# Shaping a nanobody against CutA

Target, the bacterial divalent-cation tolerance protein CutA: MKKNLYQLVLTTCPDSASAERIARALVTDRLAACVNILPIAQSIYVWKGKVESAAEQLLLIKSRTRAFGAIEKRVLGLHPYELPELIAVPITDGLADYLSWLRNPDKTR

Starting nanobody, numbered sequentially along its chain: QLQLVESGGGLVQAGGSLRLSCTASGRTLSMGWFRQGPGKEREFVARIRWVAGITYYADSVKGRFTISRDNAKNTLYLQMNSLKSEDTAVYYCAAVGGGPRSRLWAFDSWGKGTRVTVSS

The two are predicted to dock like this:
């Protein structure tokens, strides 16, 4: 079983204010080195037997895998949804210098 | 439609205890208790986010009331201790009946209420 040091965490928000608040908190707290905000997303899902849709913004959170628990806690404290999407995908490879930066973003060299 | 049925209300002396129950007819993401005293507006008492178990309390009840749940019975509880006359109210069970993208505090399903009277 291979072990990945880095992850991409996905969550969706209902508006730019909540997306930006979460993204800034994660970067400020150094829980993520970078968060991309994709401002136009449509989510289609099932709830109680019905297909529903929502306009959302997608956050791509780039972090160390070990930070997931802290990210979860911070997101649950700020996210406006009752049950937010919060899932992780392993980063299996990347530009070495970029991954080094993800690990320690405060390091100048 | 999500149906909420409260029980456990009654007459109790000041300083006493009472446990309220609320059974939900289906899945819900968050449940809570509100109350309306004589001549007052309905006010928040306590809530629980169902899956995570995170609880919230009004300042007036902190340390005296405990909200809890039983997932197997789909039942919400409110343990009320050290009751005071100002706790006299109709207590309403409430739930967020919408899906995961419902906003926090968007309670849209309500029980008929159960009366609690605290005598001094």
């Amino acid at each position: 079983m291979k072990k990945n040091l880095y992850q991409l965490v996905l969550t969706t928000c209902p508006d730019s204010a909540s997306a930006e608040r979460i993204a800034r908190a994660l970067v400020t707290d150094r829980l993520a080195a970078c968060v991309n905000i994709l401002p136009i997303a449509q989510s289609i899902y099932v709830w109680k037997g019905k297909v529903e849709s929502a306009a959302e913004q997608l956050l791509l959170i780039k972090s160390r895998t070990r930070a997931f628990g802290a990210i979860e806690k911070r997101v649950l404290g700020l996210h406006p949804y009752e049950l937010p999407e919060l899932i992780a995908v392993p980063i299996t490879d990347g530009l070495a210098d970029y991954l080094s930066w993800l690990r320690n973003p405060d390091k100048t060299r | 439609q999500l149906q909420l049925v409260e029980s456990g209300g009654g007459l109790v002396q000041a300083g006493g205890s009472l446990r309220l129950s609320c059974t939900a007819s289906g899945r819900t993401l968050s449940m809570g208790w509100f109350r309306q005293g004589p001549g007052k507006e309905r006010e928040f008492v306590a809530r629980i986010r169902w899956v995570a178990g995170i609880t919230y309390y009004a300042d007036s009840v902190k340390g005296r009331f405990t909200i809890s749940r039983d997932n197997a019975k789909n039942t919400l509880y409110l343990q009320m201790n050290s009751l005071k006359s100002e706790d006299t109210a109709v207590y309403y069970c409430a739930a967020v009946g919408g899906g995961p993208r419902s906003r926090l505090w968007a309670f849209d399903s309500w029980g008929k209420g159960t009366r609690v009277t605290v005598s001094s």

Every structure and every effect on binding described here came from computation rather than experiment.

## Around the target's Trp47 and Glu82

Round 1 made two swaps in the binder, G99N and F107Y, after which predicted binding was reduced. Gly99 had only grazed the target's Trp47, and Phe107 had made no consistent contact. The variant could not be placed reliably on CutA, so neither swap could be singled out. The starting design remained the parent sequence.

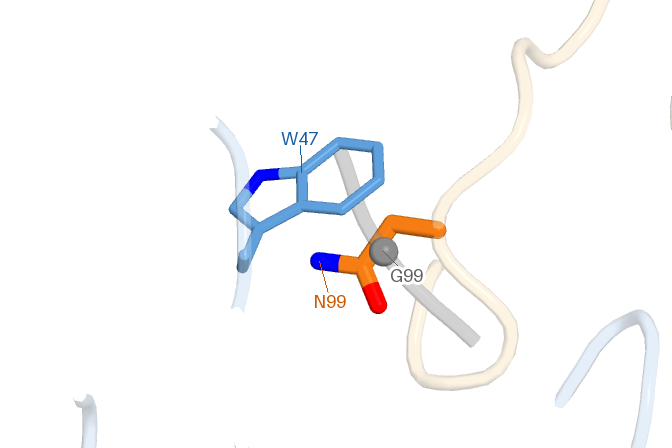
G99N beside the target's Trp47, with the old side chain in gray, the new one in orange and the target in blue. The close-ups each come from a single predicted structure, whose polar contacts are dashed; the text follows the consensus of the predictions, so the two can differ.

Round 2 tried V96K, and modelled binding was impaired. Both the old valine and the new lysine rested against the target's Glu82, but the lysine formed no salt bridge with it. A charge confined at an interface without a good pairing is costly to strip of water, which may explain the loss. Val96 stayed.

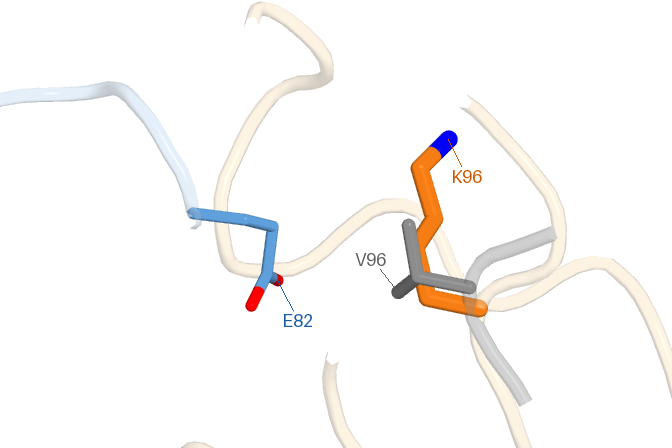
V96K beside the target's Glu82.

In round 3, G99H made the predicted interaction stronger than that of the parent sequence, and was carried forward. Where glycine had offered no side chain, His99 lay against the target's Tyr45 and Trp47 and hydrogen-bonded to its Glu52. A flat ring bearing polar nitrogens plausibly suited this mix of aromatic and acidic neighbours.

The rest of the loop adjusted too. The binder's Pro100 traded the target's Leu83 for Tyr45, its Arg101 gained a hydrogen bond to the target's Ser43, and its Arg103 reached the target's Tyr81 while losing a salt bridge to Asp15.

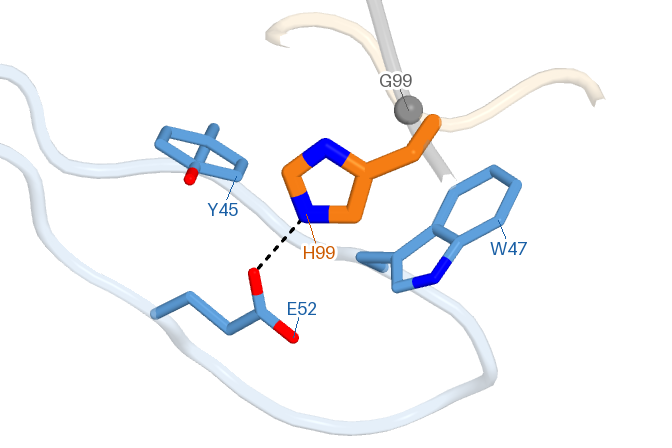
G99H with the target's Tyr45, Trp47 and Glu52.

## Along the binder's CDR3 loop

Round 4 introduced P100Y, and the computed verdict was strongly detrimental. Pro100 had sat against the target's Tyr45 and Trp47, whereas tyrosine kept Tyr45 and exchanged Trp47 for Leu83. Proline is compact and restricts the backbone, so the swap may have disturbed the shape of the loop as well as its fit. It was dropped.

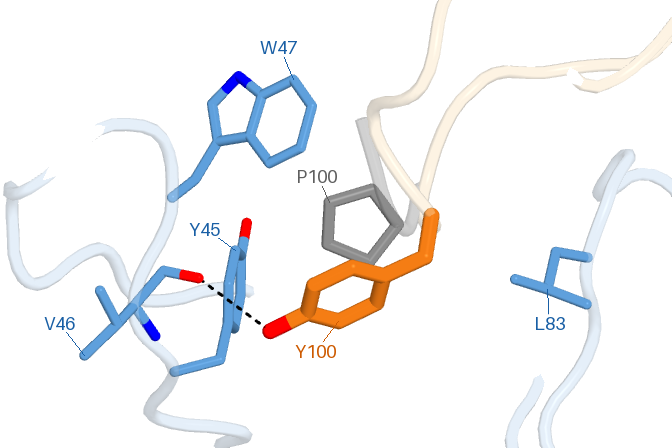
P100Y with the target's Tyr45, Val46, Trp47 and Leu83.

After R103T in round 5, predicted binding was sharply reduced. Arg103 had stretched across the target's Pro14, Pro80 and Tyr81, while threonine merely brushed Pro80, Tyr81 and Glu82. The binder's Arg101 also lost its hydrogen bond to the target's Ser43. Arginine offers a long packing surface as well as a charge, and threonine was probably too short to replace it. Arg103 was kept.

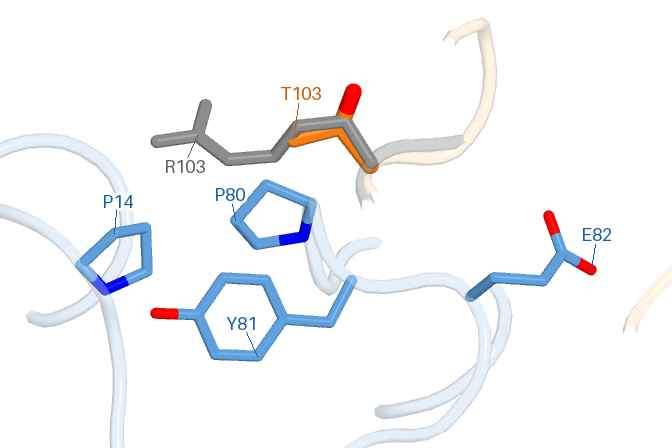
R103T with the target's Pro14, Pro80, Tyr81 and Glu82.

The S102I variant of round 6 was essentially unchanged in modelled binding. Either residue made a backbone-to-backbone hydrogen bond with the target's Glu82, a contact that requires no particular side chain. Elsewhere, the binder's Ser30 settled against Glu82, its Arg49 lost bonds to the target's Tyr81 and Glu82, and its Leu104 lost packing against the target's Pro80. With no net gain, the parent sequence stood.

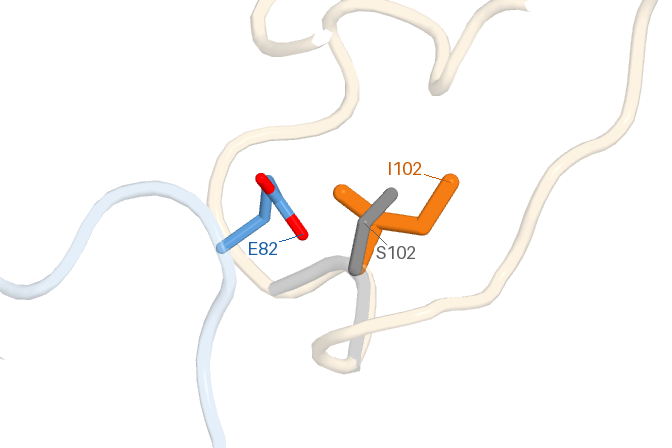
S102I beside the target's Glu82.

In round 7, V96R made the expected interaction far weaker than that of the parent sequence. Valine had packed against the target's Glu82, but the arginine variant gave no dependable binding geometry to inspect. Lysine and arginine had now both fared poorly here, suggesting that the position suited a small, nonpolar side chain despite the nearby acid. Val96 again stayed.

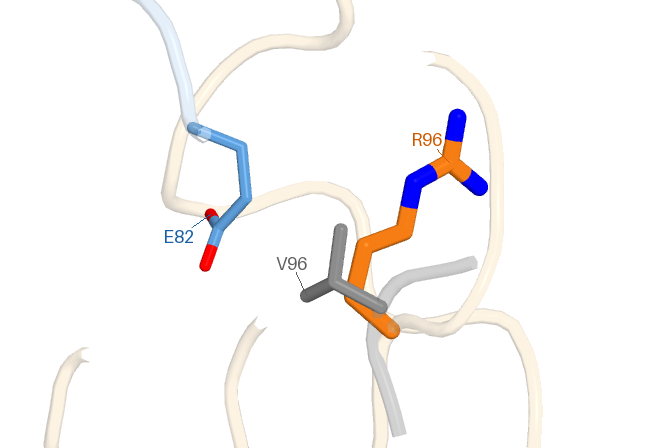
V96R beside the target's Glu82.

Round 8 paired R101K with F107Y, and the computed effect was inconsequential. Lys101 preserved arginine's salt bridge to the target's Glu56 and its packing against Tyr45, Glu56 and Tyr81, though not the hydrogen bond to Ser43. Length and positive charge therefore seemed to be the useful features.

Position 107 still made no lasting contact. The binder's Arg49 lost its salt bridge to the target's Glu82, and its Ile54 left the target's Leu76. Neither swap was adopted.

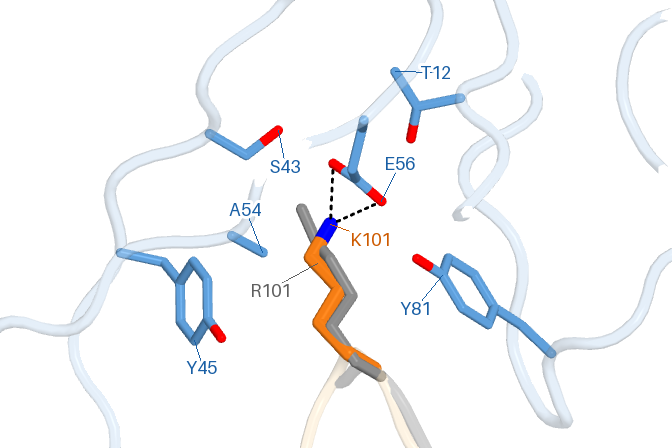
R101K with target residues including Ser43, Tyr45, Glu56 and Tyr81.

## Around the target's Leu76 to Leu83 stretch

Round 9 combined S30N and L104I, after which predicted binding was reduced. Asn30 packed against and hydrogen-bonded to the target's Glu82, which serine had hardly reached. Ile104 kept leucine's backbone bond to the target's Pro80 but lost its contact with Tyr81.

The binder's Pro100 gained backbone bonds to the target's Glu82 and Leu83 and packed against the latter. However, its Leu29 left Leu83, and its Arg47 and Arg49 lost their salt bridges to Glu82. The new contacts apparently did not repay the losses, though the swaps could not be judged separately. Both were dropped.

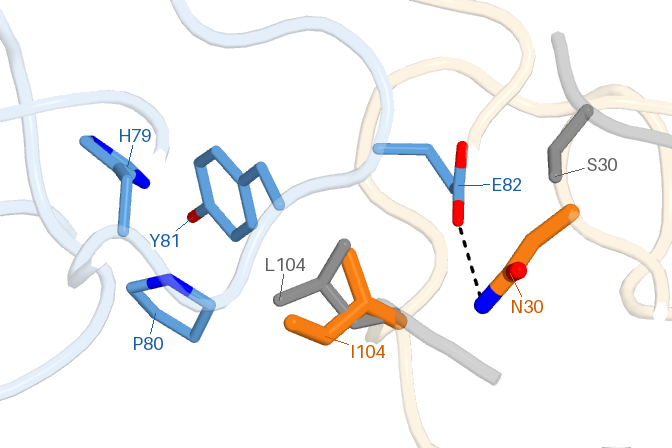
L104I and S30N with the target's His79, Pro80, Tyr81 and Glu82.

Round 10 tested A106G, and modelled binding was impaired. Neither residue touched CutA consistently, so the effect was probably indirect, perhaps through glycine loosening the loop. The binder's Arg49 lost hydrogen bonds to the backbone of the target's Tyr81 and Glu82, and its Leu104 slipped off Tyr81, although its Ser30 gained contact with Glu82. Ala106 was retained.

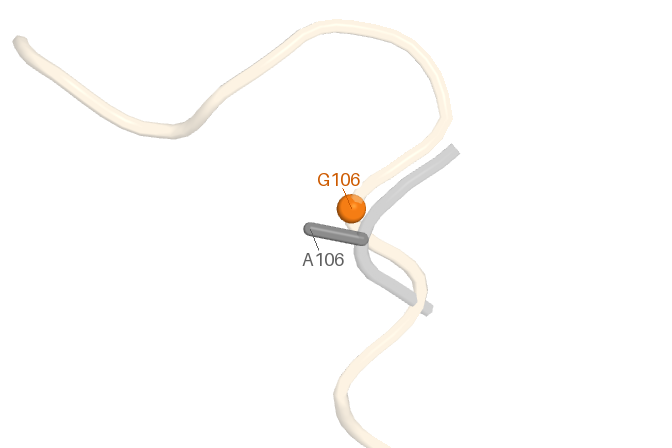
A106G, with no target residue near enough to be drawn.

In round 11, R49K and S102M together made the predicted interaction weaker than that of the parent sequence. Arg49 had hydrogen-bonded to the backbone of the target's Leu76, Tyr81 and Glu82 and formed a salt bridge with Glu82. Lysine kept only the bond to the Glu82 backbone, and the binder's Ile54 came away from Leu76.

Met102 preserved serine's backbone bond to the target's Glu82. Suspicion thus fell on the loss of arginine's broad, hydrogen-donating head, although R49K was never tested alone. Neither swap was kept.

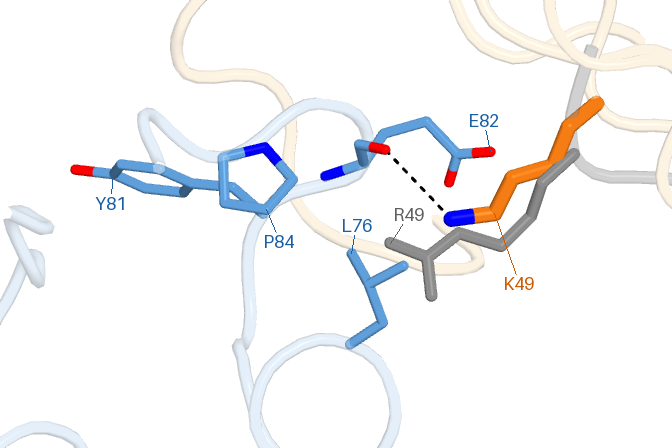
R49K with the target's Leu76, Tyr81, Glu82 and Pro84.

Round 12 introduced S30K, and the computed verdict was strongly detrimental. Ser30 had only skimmed the target's Glu82, and the lysine variant yielded no trustworthy pose to explain the loss. As at binder position 96, a long, positive side chain added near that glutamate had not helped. Ser30 stayed.

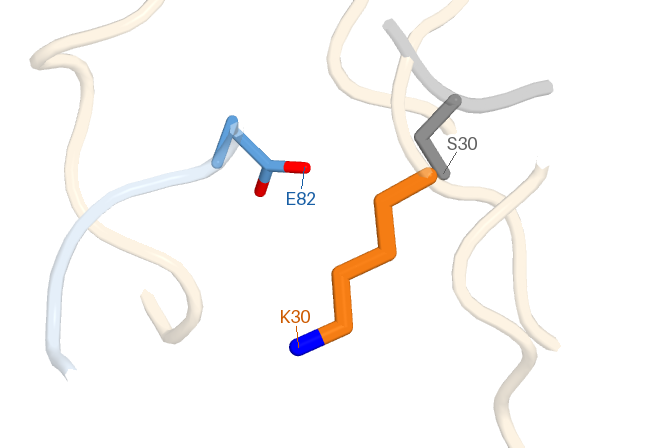
S30K beside the target's Glu82.

After G53D in round 13, predicted binding was improved, and the swap joined the parent sequence. Neither glycine nor aspartate held a contact with CutA, but the binder's nearby Val51 now leaned on the target's Leu76. Replacing a flexible glycine may have steadied this loop in a useful shape, although the contacts did not establish the cause.

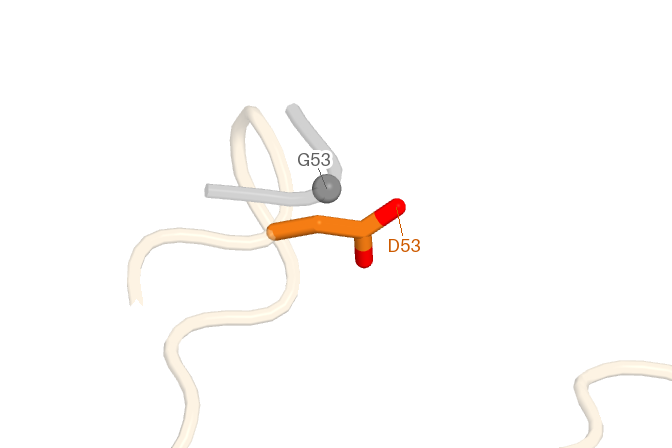
G53D, with no target residue near enough to be drawn.

## Around the target's Pro80

Round 14 combined L29G and L104W, and modelled binding was improved. Leu29 had rested against the target's Glu82 and Leu83, whereas glycine scarcely reached Glu82. Trp104 kept leucine's backbone bond to the target's Pro80 and its packing against Pro80 and Glu82. It gave up Tyr81 but added a hydrogen bond to the backbone of the target's His79, which tryptophan's ring NH can supply and leucine's side chain cannot.

The binder's Trp50 now covered the target's Glu82 and Leu83, and its Ser30 gained a backbone hydrogen bond with Glu82. Meanwhile, its Arg47 lost the salt bridge to Glu82, and its Arg49 lost its bonds to the backbone of the target's Tyr81 and Glu82. Both swaps were carried forward, with their separate contributions unresolved by this round.

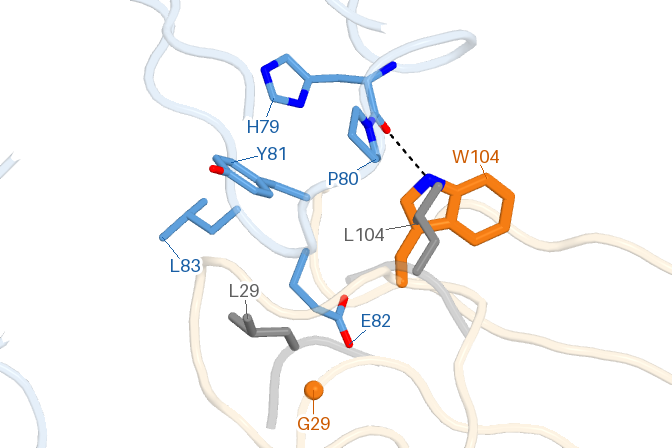
L104W and L29G with the target's His79, Pro80, Tyr81, Glu82 and Leu83.

In round 15, R103E made the expected interaction weaker than that of the new parent sequence. Arginine had lain against the target's Pro14 and Pro80, while glutamate made only glancing contact with Pro80 and Glu82. As with threonine, lost packing was a likely cause, and a negative charge may also have been unwelcome near the target's Asp15 and Glu82. Arg103 remained.

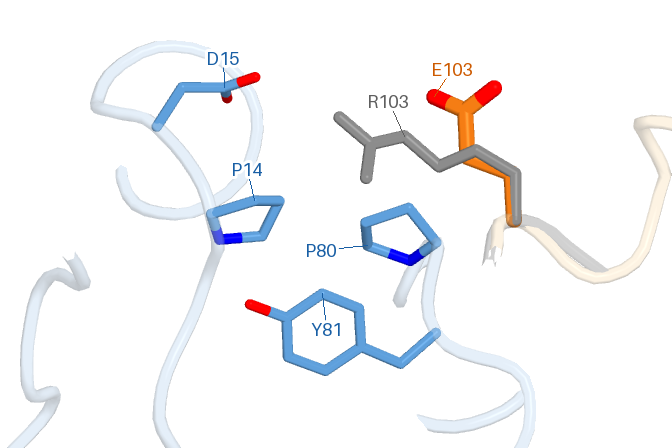
R103E with the target's Pro14, Asp15, Pro80 and Tyr81.

Round 16 made the reverse swap W104L while keeping Gly29, and the computed verdict was strongly detrimental. Leucine regained the target's Tyr81 but lost the hydrogen bond to His79, and the binder's Trp105 came off the target's Pro80. New contacts from the binder's Arg49 to the target's Leu76 and Tyr81, and from its Arg103 to Tyr81, did not compensate. This isolated Trp104 as important in the presence of Gly29, and it was kept.

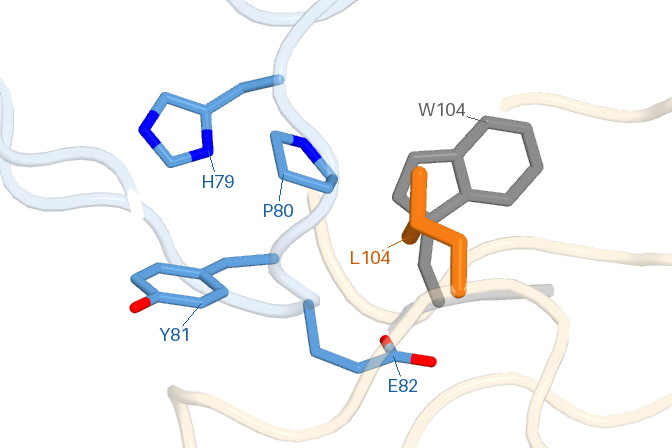
W104L with the target's His79, Pro80, Tyr81 and Glu82.

## The interface as a whole

The best design came from round 14 and carried L29G, G53D, G99H and L104W. Its predicted binding was far better than that of the starting nanobody, and its interface was modelled with confidence.

Final sequence: QLQLVESGGGLVQAGGSLRLSCTASGRTGSMGWFRQGPGKEREFVARIRWVADITYYADSVKGRFTISRDNAKNTLYLQMNSLKSEDTAVYYCAAVGGHPRSRWWAFDSWGKGTRVTVSS

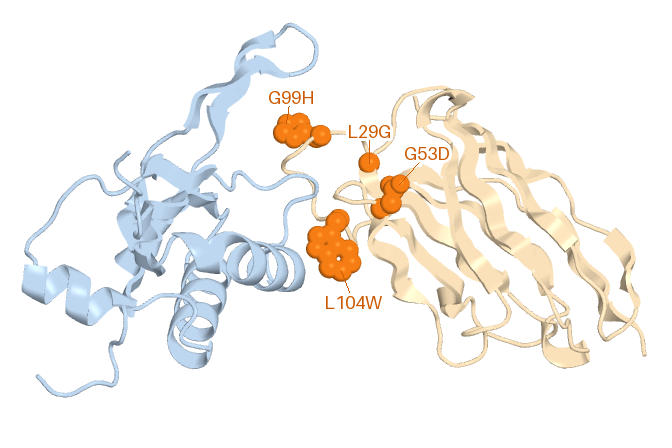
The whole final complex, with CutA in pale blue, the binder in pale orange and side chains that differ from the start as orange spheres.

The predictions favored an interface carried by binder residues 99 to 104. His99 supplied a polar ring for the target's Tyr45, Trp47 and Glu52, with a compact Pro100 beside it. Position 101 suited a long, positive side chain facing the target's Glu56, while position 102 bonded through its backbone and tolerated isoleucine. Arg103 provided the reach to cover the target's Pro14 and Pro80, and Trp104 offered a large ring that could also hydrogen-bond to the target's His79 backbone.

In support, the predictions favored a small, nonpolar Val96, Arg49 bonded to the target's backbone, and Asp53 and Ala106 over glycine, even without direct contact. They disfavored tyrosine at binder position 100, short or acidic side chains at 103, and new long, positive side chains at 30 or 96, however inviting the target's nearby Glu82 looked.